# A nanobody against a PadR family transcriptional regulator

The target is a PadR family transcriptional regulator from Eubacteriales.

Target sequence: MGNKSYFFSGITDILILAILCKHDSYVYEIVKFIKENSNGCLSISQNTVYAVTYKLVNEGKISEYSKLVGKKRTRIYYHIEDDGKKYYKNLLDSFQDAYNGVESILKVLKKRDVNESTCL

Starting nanobody, numbered sequentially along the chain: QVQLVESGGGPVEAGGSLRLSCAASGRTDSIYSMAWFRQAPGKEREFLSVLYLKTGRASIADSVKGRFTMSRDPAKITVYLQMNGLKPEDTAVYYCAAREYDPRRGRSSRSGGLDWGQGTQVTVSS

In silico complex, binder last:
Amino acid sequence: MGNKSYFFSGITDILILAILCKHDSYVYEIVKFIKENSNGCLSISQNTVYAVTYKLVNEGKISEYSKLVGKKRTRIYYHIEDDGKKYYKNLLDSFQDAYNGVESILKVLKKRDVNESTCL
Amino acid sequence: QVQLVESGGGPVEAGGSLRLSCAASGRTDSIYSMAWFRQAPGKEREFLSVLYLKTGRASIADSVKGRFTMSRDPAKITVYLQMNGLKPEDTAVYYCAAREYDPRRGRSSRSGGLDWGQGTQVTVSS
Repeated sequence: MGNKSYFFSGITDILILAILCKHDSYVYEIVKFIKENSNGCLSISQNTVYAVTYKLVNEGKISEYSKLVGKKRTRIYYHIEDDGKKYYKNLLDSFQDAYNGVESILKVLKKRDVNESTCL
Repeated sequence: QVQLVESGGGPVEAGGSLRLSCAASGRTDSIYSMAWFRQAPGKEREFLSVLYLKTGRASIADSVKGRFTMSRDPAKITVYLQMNGLKPEDTAVYYCAAREYDPRRGRSSRSGGLDWGQGTQVTVSS
């Protein structure tokens, strides 16, 4: 497991749950939405979305159901549960706290660089 | 209650193949999906694959894509995990799991959860 893999794990949960907070969705739609709305910077495979949604259903954060689409196709949809909304809010808050902490550290280091430049 | 019995594990040499099976019995009419997991010593249980019985949709984890394949017997509530190109890193206890839907909701249970089999040991020697 690389650093990129750990970083994406937490973000993937946030993104899937954020989408489901707006509407029920299915794997292909989730994959497409993330790619198109991140300007291609985030590309999460269908297999990864299936793995994460399966975990989230097992934890009771979301639920899954089948829906007939047209006359022939059945599609698996996901619906966010109340526990999933609580989890999403906590994850997003934790992500925001981590981001703010990183930004605070980087600002201190940049101020040090500016002061050194001023002295020169 | 749903009972799950895995079979087909055992020792195998690196590069070899195994086919695991999982037979479901009991109250099988509510089974919505069946999945394979594995647990190596000292590690958390790892998701490998899922098959949704209503749609026939299957997914395989990227870590084993191209080597492992999930399928089912259309006449029974039995699923298979075909494992090819086995490596020592694949040594683990392999578990079958089933998810039931809540008929009152028409979807998976609000609390979640899985029914688990007892597991079958796969040991890949170098």

Every structure and effect on binding described here comes from computation rather than measurement.

Round 1. Tyr32Phe + Arg99Gln gives a better predicted binder than the starting design. In CDR1, Phe32 keeps the ring's packing against target Glu64, Tyr65 and Ile76, and trades a backbone hydrogen bond with Ser66 for packing there. In CDR3, Gln99 still lies against target Tyr54 and Val57 but lacks arginine's salt bridge to Glu64. Binder Arg107 gains bonds to target Ser63 and Glu81, which may compensate. Both mutations pass into the incumbent, the best design so far.

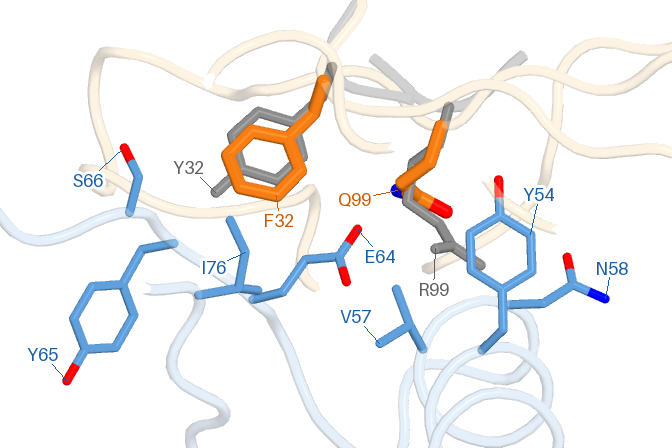
Tyr32Phe + Arg99Gln with target Tyr54, Val57, Glu64, Tyr65, Ser66 and Ile76; old side chains are gray, new ones orange and target residues blue. The close-ups each come from a single predicted structure, whose polar contacts are dashed; the text goes by what most predictions agree on, which may be fewer bonds.

Round 2. Gln99Asp + Arg107Ser makes a far poorer predicted binder, with no reliable placement on the target. In the incumbent, Arg107 of CDR3 lies along target Ser63, Tyr65 and His79 and pairs with Glu81, a reach serine cannot match. Asp99 would also bring negative charge near target Glu64. Either could be responsible.

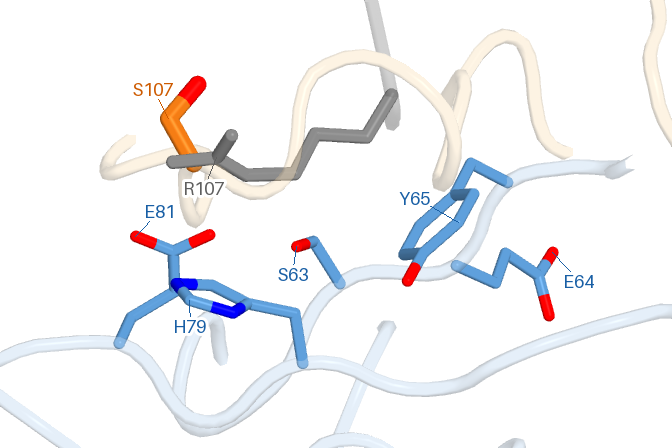
Arg107Ser, laid onto the incumbent's pose, with target Ser63, Tyr65, His79 and Glu81.

Round 3. With Thr55Ser + Ser111Pro, predicted binding is poorer. Thr55 in CDR2 rests on target Thr74 and Ile76, whereas serine, a methyl group shorter, keeps only Thr74. Pro111 makes no lasting contact but may constrain CDR3, where Gln99 loses its packing on target Tyr54.

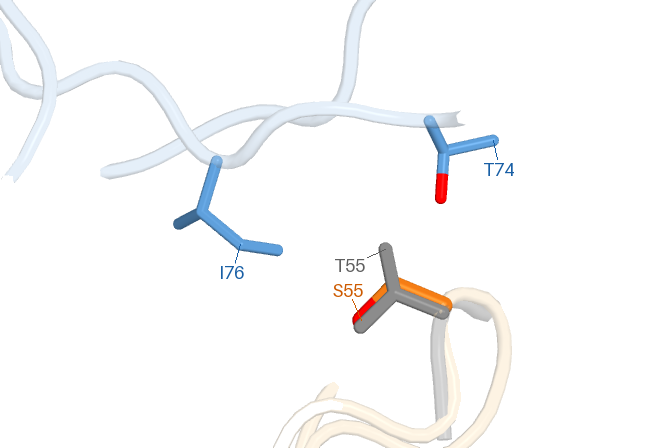
Thr55Ser with target Thr74 and Ile76.

Round 4. Thr55Leu + Ala97Val + Arg110Tyr + Gly112Ser yields a much poorer predicted binder whose position is uncertain. Leucine replaces the compact threonine against target Thr74 and Ile76. The three CDR3 residues only graze the target in the incumbent, so their contacts explain little, though added bulk at 97 and 112 might disturb the loop.

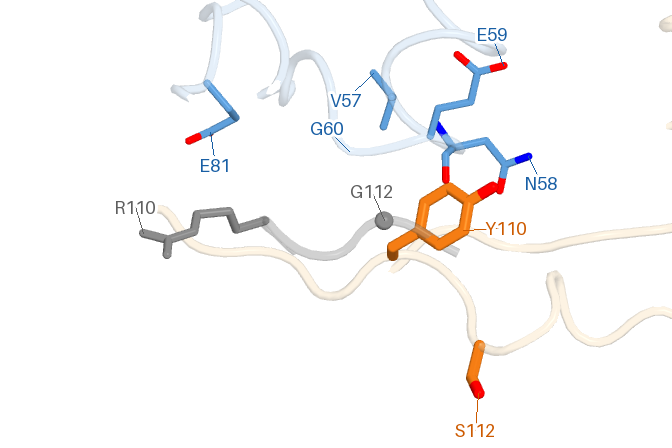
Arg110Tyr + Gly112Ser, laid onto the incumbent's pose, with target Val57, Asn58, Gly60 and Glu81.

Round 5. Met34Ile + Ser59Thr + Gly106Ser + Ser108Tyr is also far poorer in prediction, and no convincing complex emerges. Binder Ser59 in CDR2 hydrogen-bonds to target Asn47 and packs against Tyr50, while Ser108 in CDR3 bonds to the backbone of target Glu64. Such close approaches may leave little room for larger side chains. Binder Met34 and Gly106 have only marginal contacts to lose.

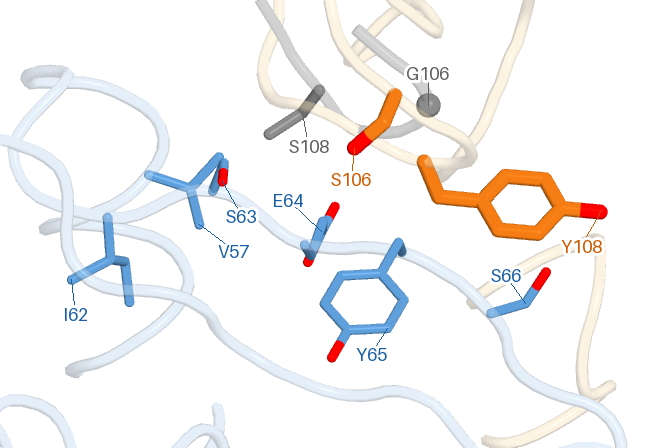
Ser108Tyr + Gly106Ser, laid onto the incumbent's pose, with target Ser63, Glu64, Tyr65 and Ser66.

Round 6. Phe32Tyr + Lys54Ala + Gln99Arg + Ser111Asp produces a much poorer predicted binder. Tyr32 again bonds to the target backbone, and Arg99 recovers its salt bridge with target Glu64. However, binder Gly113 and Leu114 lose their backbone hydrogen bonds to target Asn58, and binder Asp62 loses its bond to Asn47. Ala54 and Asp111 only skim the surface, but the aspartate sits near target Asn58 and may unsettle that stretch of CDR3.

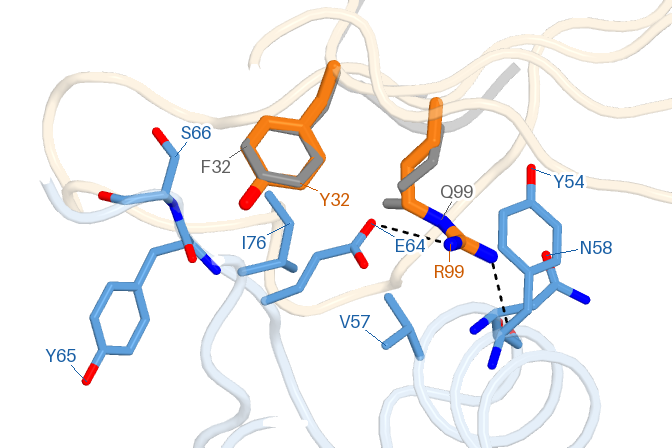
Phe32Tyr + Gln99Arg with target Tyr54, Val57, Glu64, Tyr65, Ser66 and Ile76.

Round 7. Ser33Leu + Ala35Trp + Thr55Phe + Arg107Leu leaves a far poorer predicted binder without a dependable binding mode. In CDR1, Ser33 hydrogen-bonds to target Tyr54 and Ala35 packs against it, so leucine and tryptophan probably crowd that ring. Phe55 adds bulk by target Thr74 and Ile76, and Leu107 cannot supply arginine's polar bonds.

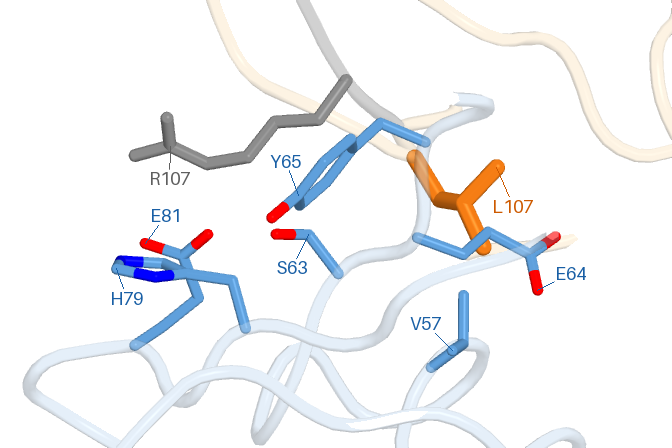
Arg107Leu, laid onto the incumbent's pose, with target Ser63, Tyr65, His79 and Glu81.

Round 8. After Arg57Ala + Arg110Tyr + Gly112Asn + Gly113Leu, predicted binding is much poorer and the docking unresolved. Alanine cannot reproduce the hydrogen bond from Arg57 in CDR2 to target Tyr50, and Tyr110 removes a positive charge near target Glu81. Glycine permits backbone angles that other residues resist, so replacing both glycines may distort the CDR3 segment that meets target Asn58.

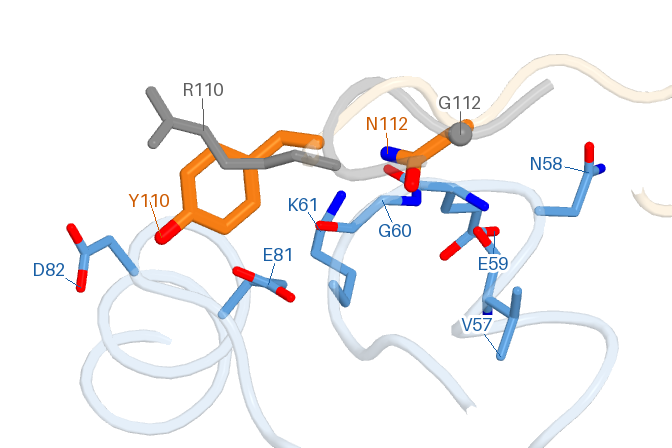
Arg110Tyr + Gly112Asn, laid onto the incumbent's pose, with target Val57, Asn58, Gly60 and Glu81.

Round 9. Tyr52Lys + Gly113Tyr is a far poorer predicted binder that finds no well-defined position. Tyr52 in CDR2 packs against target Tyr50 and Ile76 while hydrogen-bonding to Glu64 and Tyr78. Lysine might pair with the glutamate, but it offers no flat ring. Tyr113 meanwhile puts bulk where the binder's backbone meets that of target Asn58.

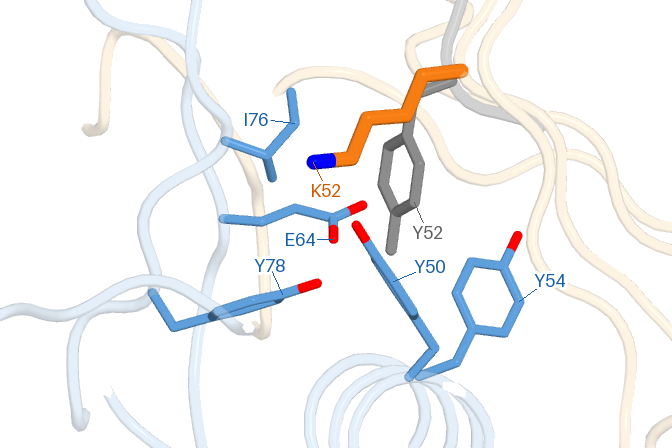
Tyr52Lys, laid onto the incumbent's pose, with target Tyr50, Glu64, Ile76 and Tyr78.

Round 10. Val50Ile + Gly113Asp gives a much poorer predicted binder. Ile50 in CDR2 preserves valine's packing against target Tyr50 and Tyr54, but Asp113 loses the backbone hydrogen bond to target Asn58. Binder Ser33 and Gln99 also lose hold of target Tyr54, and Phe32 of Ser66. Replacing the glycine is a plausible cause, although the isoleucine could also shift its neighbours.

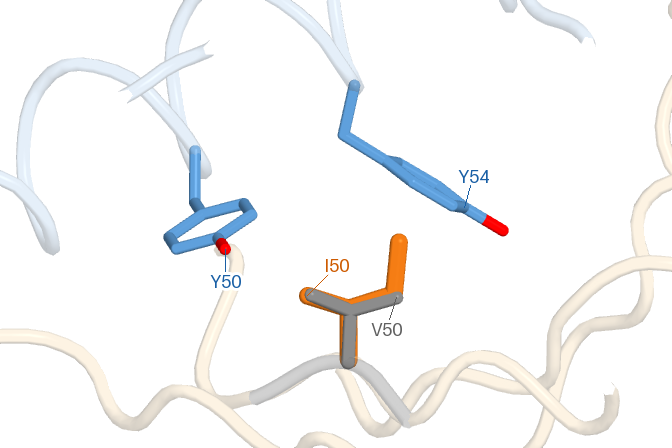
Val50Ile with target Tyr50 and Tyr54.

Round 11. Thr55Tyr + Arg110Leu makes a poorer predicted binder. Tyr55 retains the packing on target Thr74 and Ile76 and adds a hydrogen bond to the Thr74 backbone, while Leu110 settles against target Gly60 and Glu81. Elsewhere, the bonds from binder Asp62 to target Asn47 and from binder Gly113 to target Asn58 disappear. The local gains may come at the expense of the overall fit.

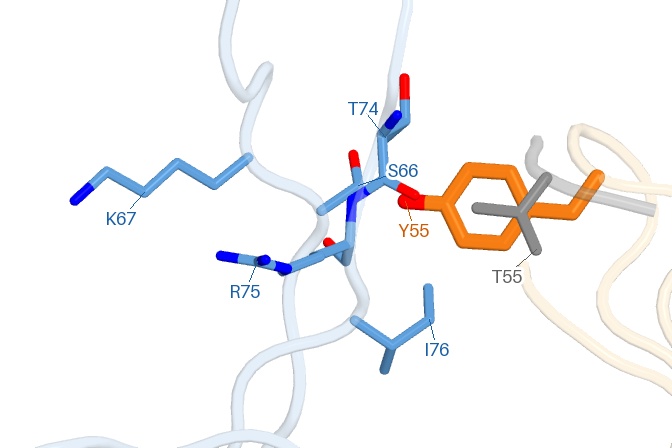
Thr55Tyr with target Ser66, Thr74 and Ile76.

Round 12. Val50Ala + Ser59Gly, both in CDR2, results in poorer predicted binding. Ala50 reaches target Tyr54 but no longer Tyr50, and Gly59 gives up serine's hydrogen bond to target Asn47 and its packing on Tyr50. Binder Gln99 gains a bond to target Glu64 but leaves Tyr54, and binder Asp62 and Gly113 lose the same bonds as in round 11. Trimming both side chains seems to leave this target helix undersupported.

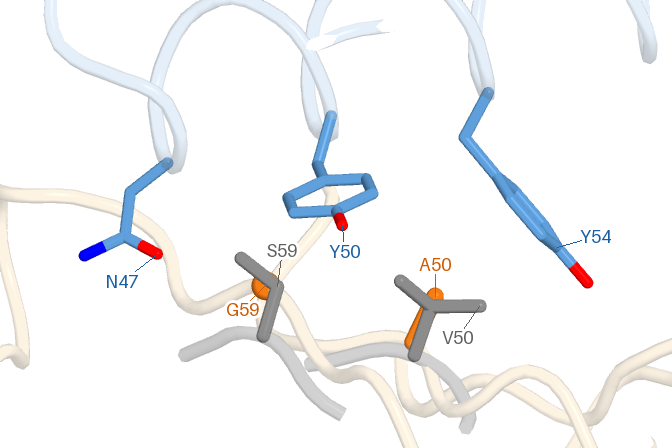
Val50Ala + Ser59Gly with target Asn47, Tyr50 and Tyr54.

Round 13. Ser108Ile + Gly112His is a far poorer predicted binder, with no trustworthy model of the complex. Isoleucine has no hydroxyl to offer the backbone of target Glu64, and its branching may obstruct the backbone pairing there. Histidine introduces a ring where Gly112 just brushes target Val57, Asn58 and Gly60.

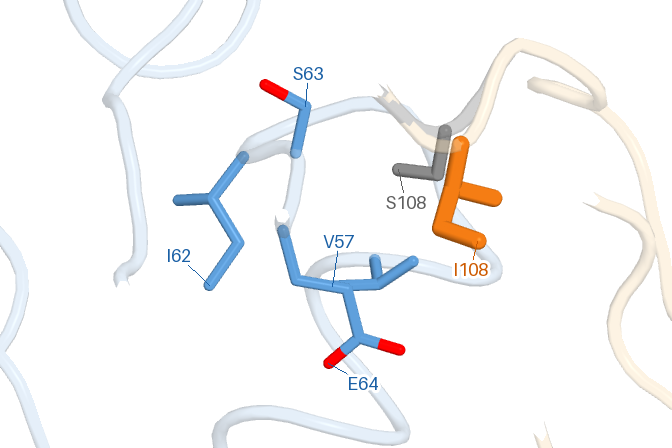
Ser108Ile, laid onto the incumbent's pose, with target Val57, Ser63 and Glu64.

Round 14. Val50Met + Arg57Ser + Gln99Arg + Ser111Tyr gives a better predicted binder. Arg99 keeps glutamine's packing on target Tyr54 and Val57, and adds a salt bridge to Glu64 and a hydrogen bond to Asn58. Binder Ser57 preserves the hydrogen bond to target Tyr50 and now packs there too. Met50 rests on target Tyr54 alone, and Tyr111 has no persistent contact. Binder Lys54, Ser59 and Arg107 gain contacts, while Ser33, Phe47 and Asp62 lose some. Arg99 also appeared in round 6, so it does not ensure a gain, and no single mutation can take the credit. All four pass into the new incumbent.

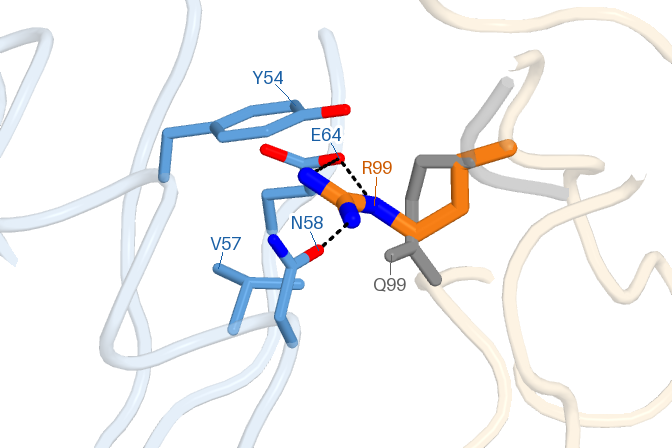
Gln99Arg with target Tyr54, Val57, Asn58 and Glu64.

Round 15. Phe32Met + Lys54Glu + Arg107Leu + Ser108Phe yields a much poorer predicted binder that cannot be placed with confidence. Met32 removes the ring lying across target Glu64 to Ser66, and Glu54 reverses the charge of a CDR2 lysine that bonds to target Ser66. Leu107 cannot hydrogen-bond to target His79, and Phe108 probably crowds the backbone pairing with Glu64.

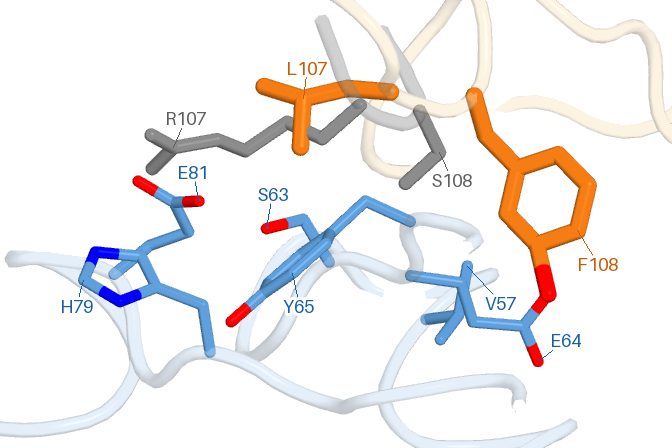
Arg107Leu + Ser108Phe, laid onto the incumbent's pose, with target Ser63, Glu64, Tyr65 and His79.

Round 16. With Phe32Ala + Tyr52Phe + Ala58Ser + Arg107His, predicted binding is far poorer and the orientation indeterminate. Ala32 gives up a broad packing surface, and Phe52 lacks the hydroxyl that bonds to target Glu64 and Tyr78. His107 is shorter than the arginine spanning target Ser63, Tyr65 and His79. Binder Ala58 has little contact to lose.

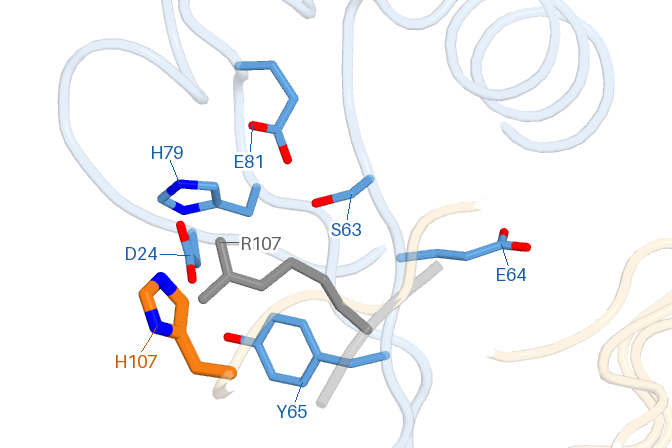
Arg107His, laid onto the incumbent's pose, with target Ser63, Tyr65, His79 and Glu81.

The best design is that of round 14, a far better predicted binder than the start, with a confidently modelled interface. It carries Tyr32Phe + Val50Met + Arg57Ser + Ser111Tyr, and position 99 has returned to arginine.

Final sequence: QVQLVESGGGPVEAGGSLRLSCAASGRTDSIFSMAWFRQAPGKEREFLSMLYLKTGSASIADSVKGRFTMSRDPAKITVYLQMNGLKPEDTAVYYCAAREYDPRRGRSSRYGGLDWGQGTQVTVSS

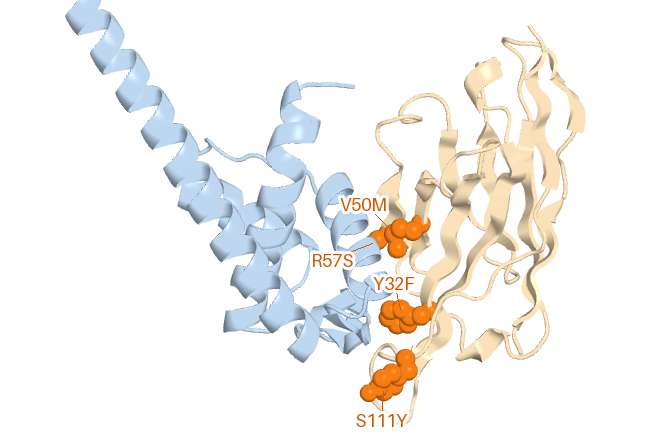
The final complex, with the target pale blue, the binder pale orange and side chains that differ from the start as orange spheres.

On the target's helix, the predictions favor a nonpolar cradle for Tyr54, supplied by binder Ala35, Phe37, Phe47 and Met50. Small hydroxyl side chains at binder 57 and 59 suit target Tyr50 and Asn47. On the target's strands, they favor phenylalanine at binder 32, a compact threonine at 55 against Thr74 and Ile76, and tyrosine at 52 for both its ring and its hydroxyl. Serine at binder 108 allows close backbone pairing with target Glu64.

Long, positive side chains complete the modelled interface. Binder Arg99 pairs with target Glu64, although glutamine also serves at that position. Binder Arg107 lies along target Tyr65 and His79, and binder Arg105 and Arg110 pair with target Glu81, with Arg110 also reaching Asp83.

The predictions disfavor bulk at binder 33, 35 and 108, replacement of Gly112 or Gly113, and loss of Tyr52 or Arg107. Acidic substitutions at binder 54, 99, 111 and 113 likewise appear only in much poorer predicted binders. Because every mutation came with others, these preferences are inferences from combinations, and the repeated ones, such as those at 107, 108, 112 and 113, have the most support.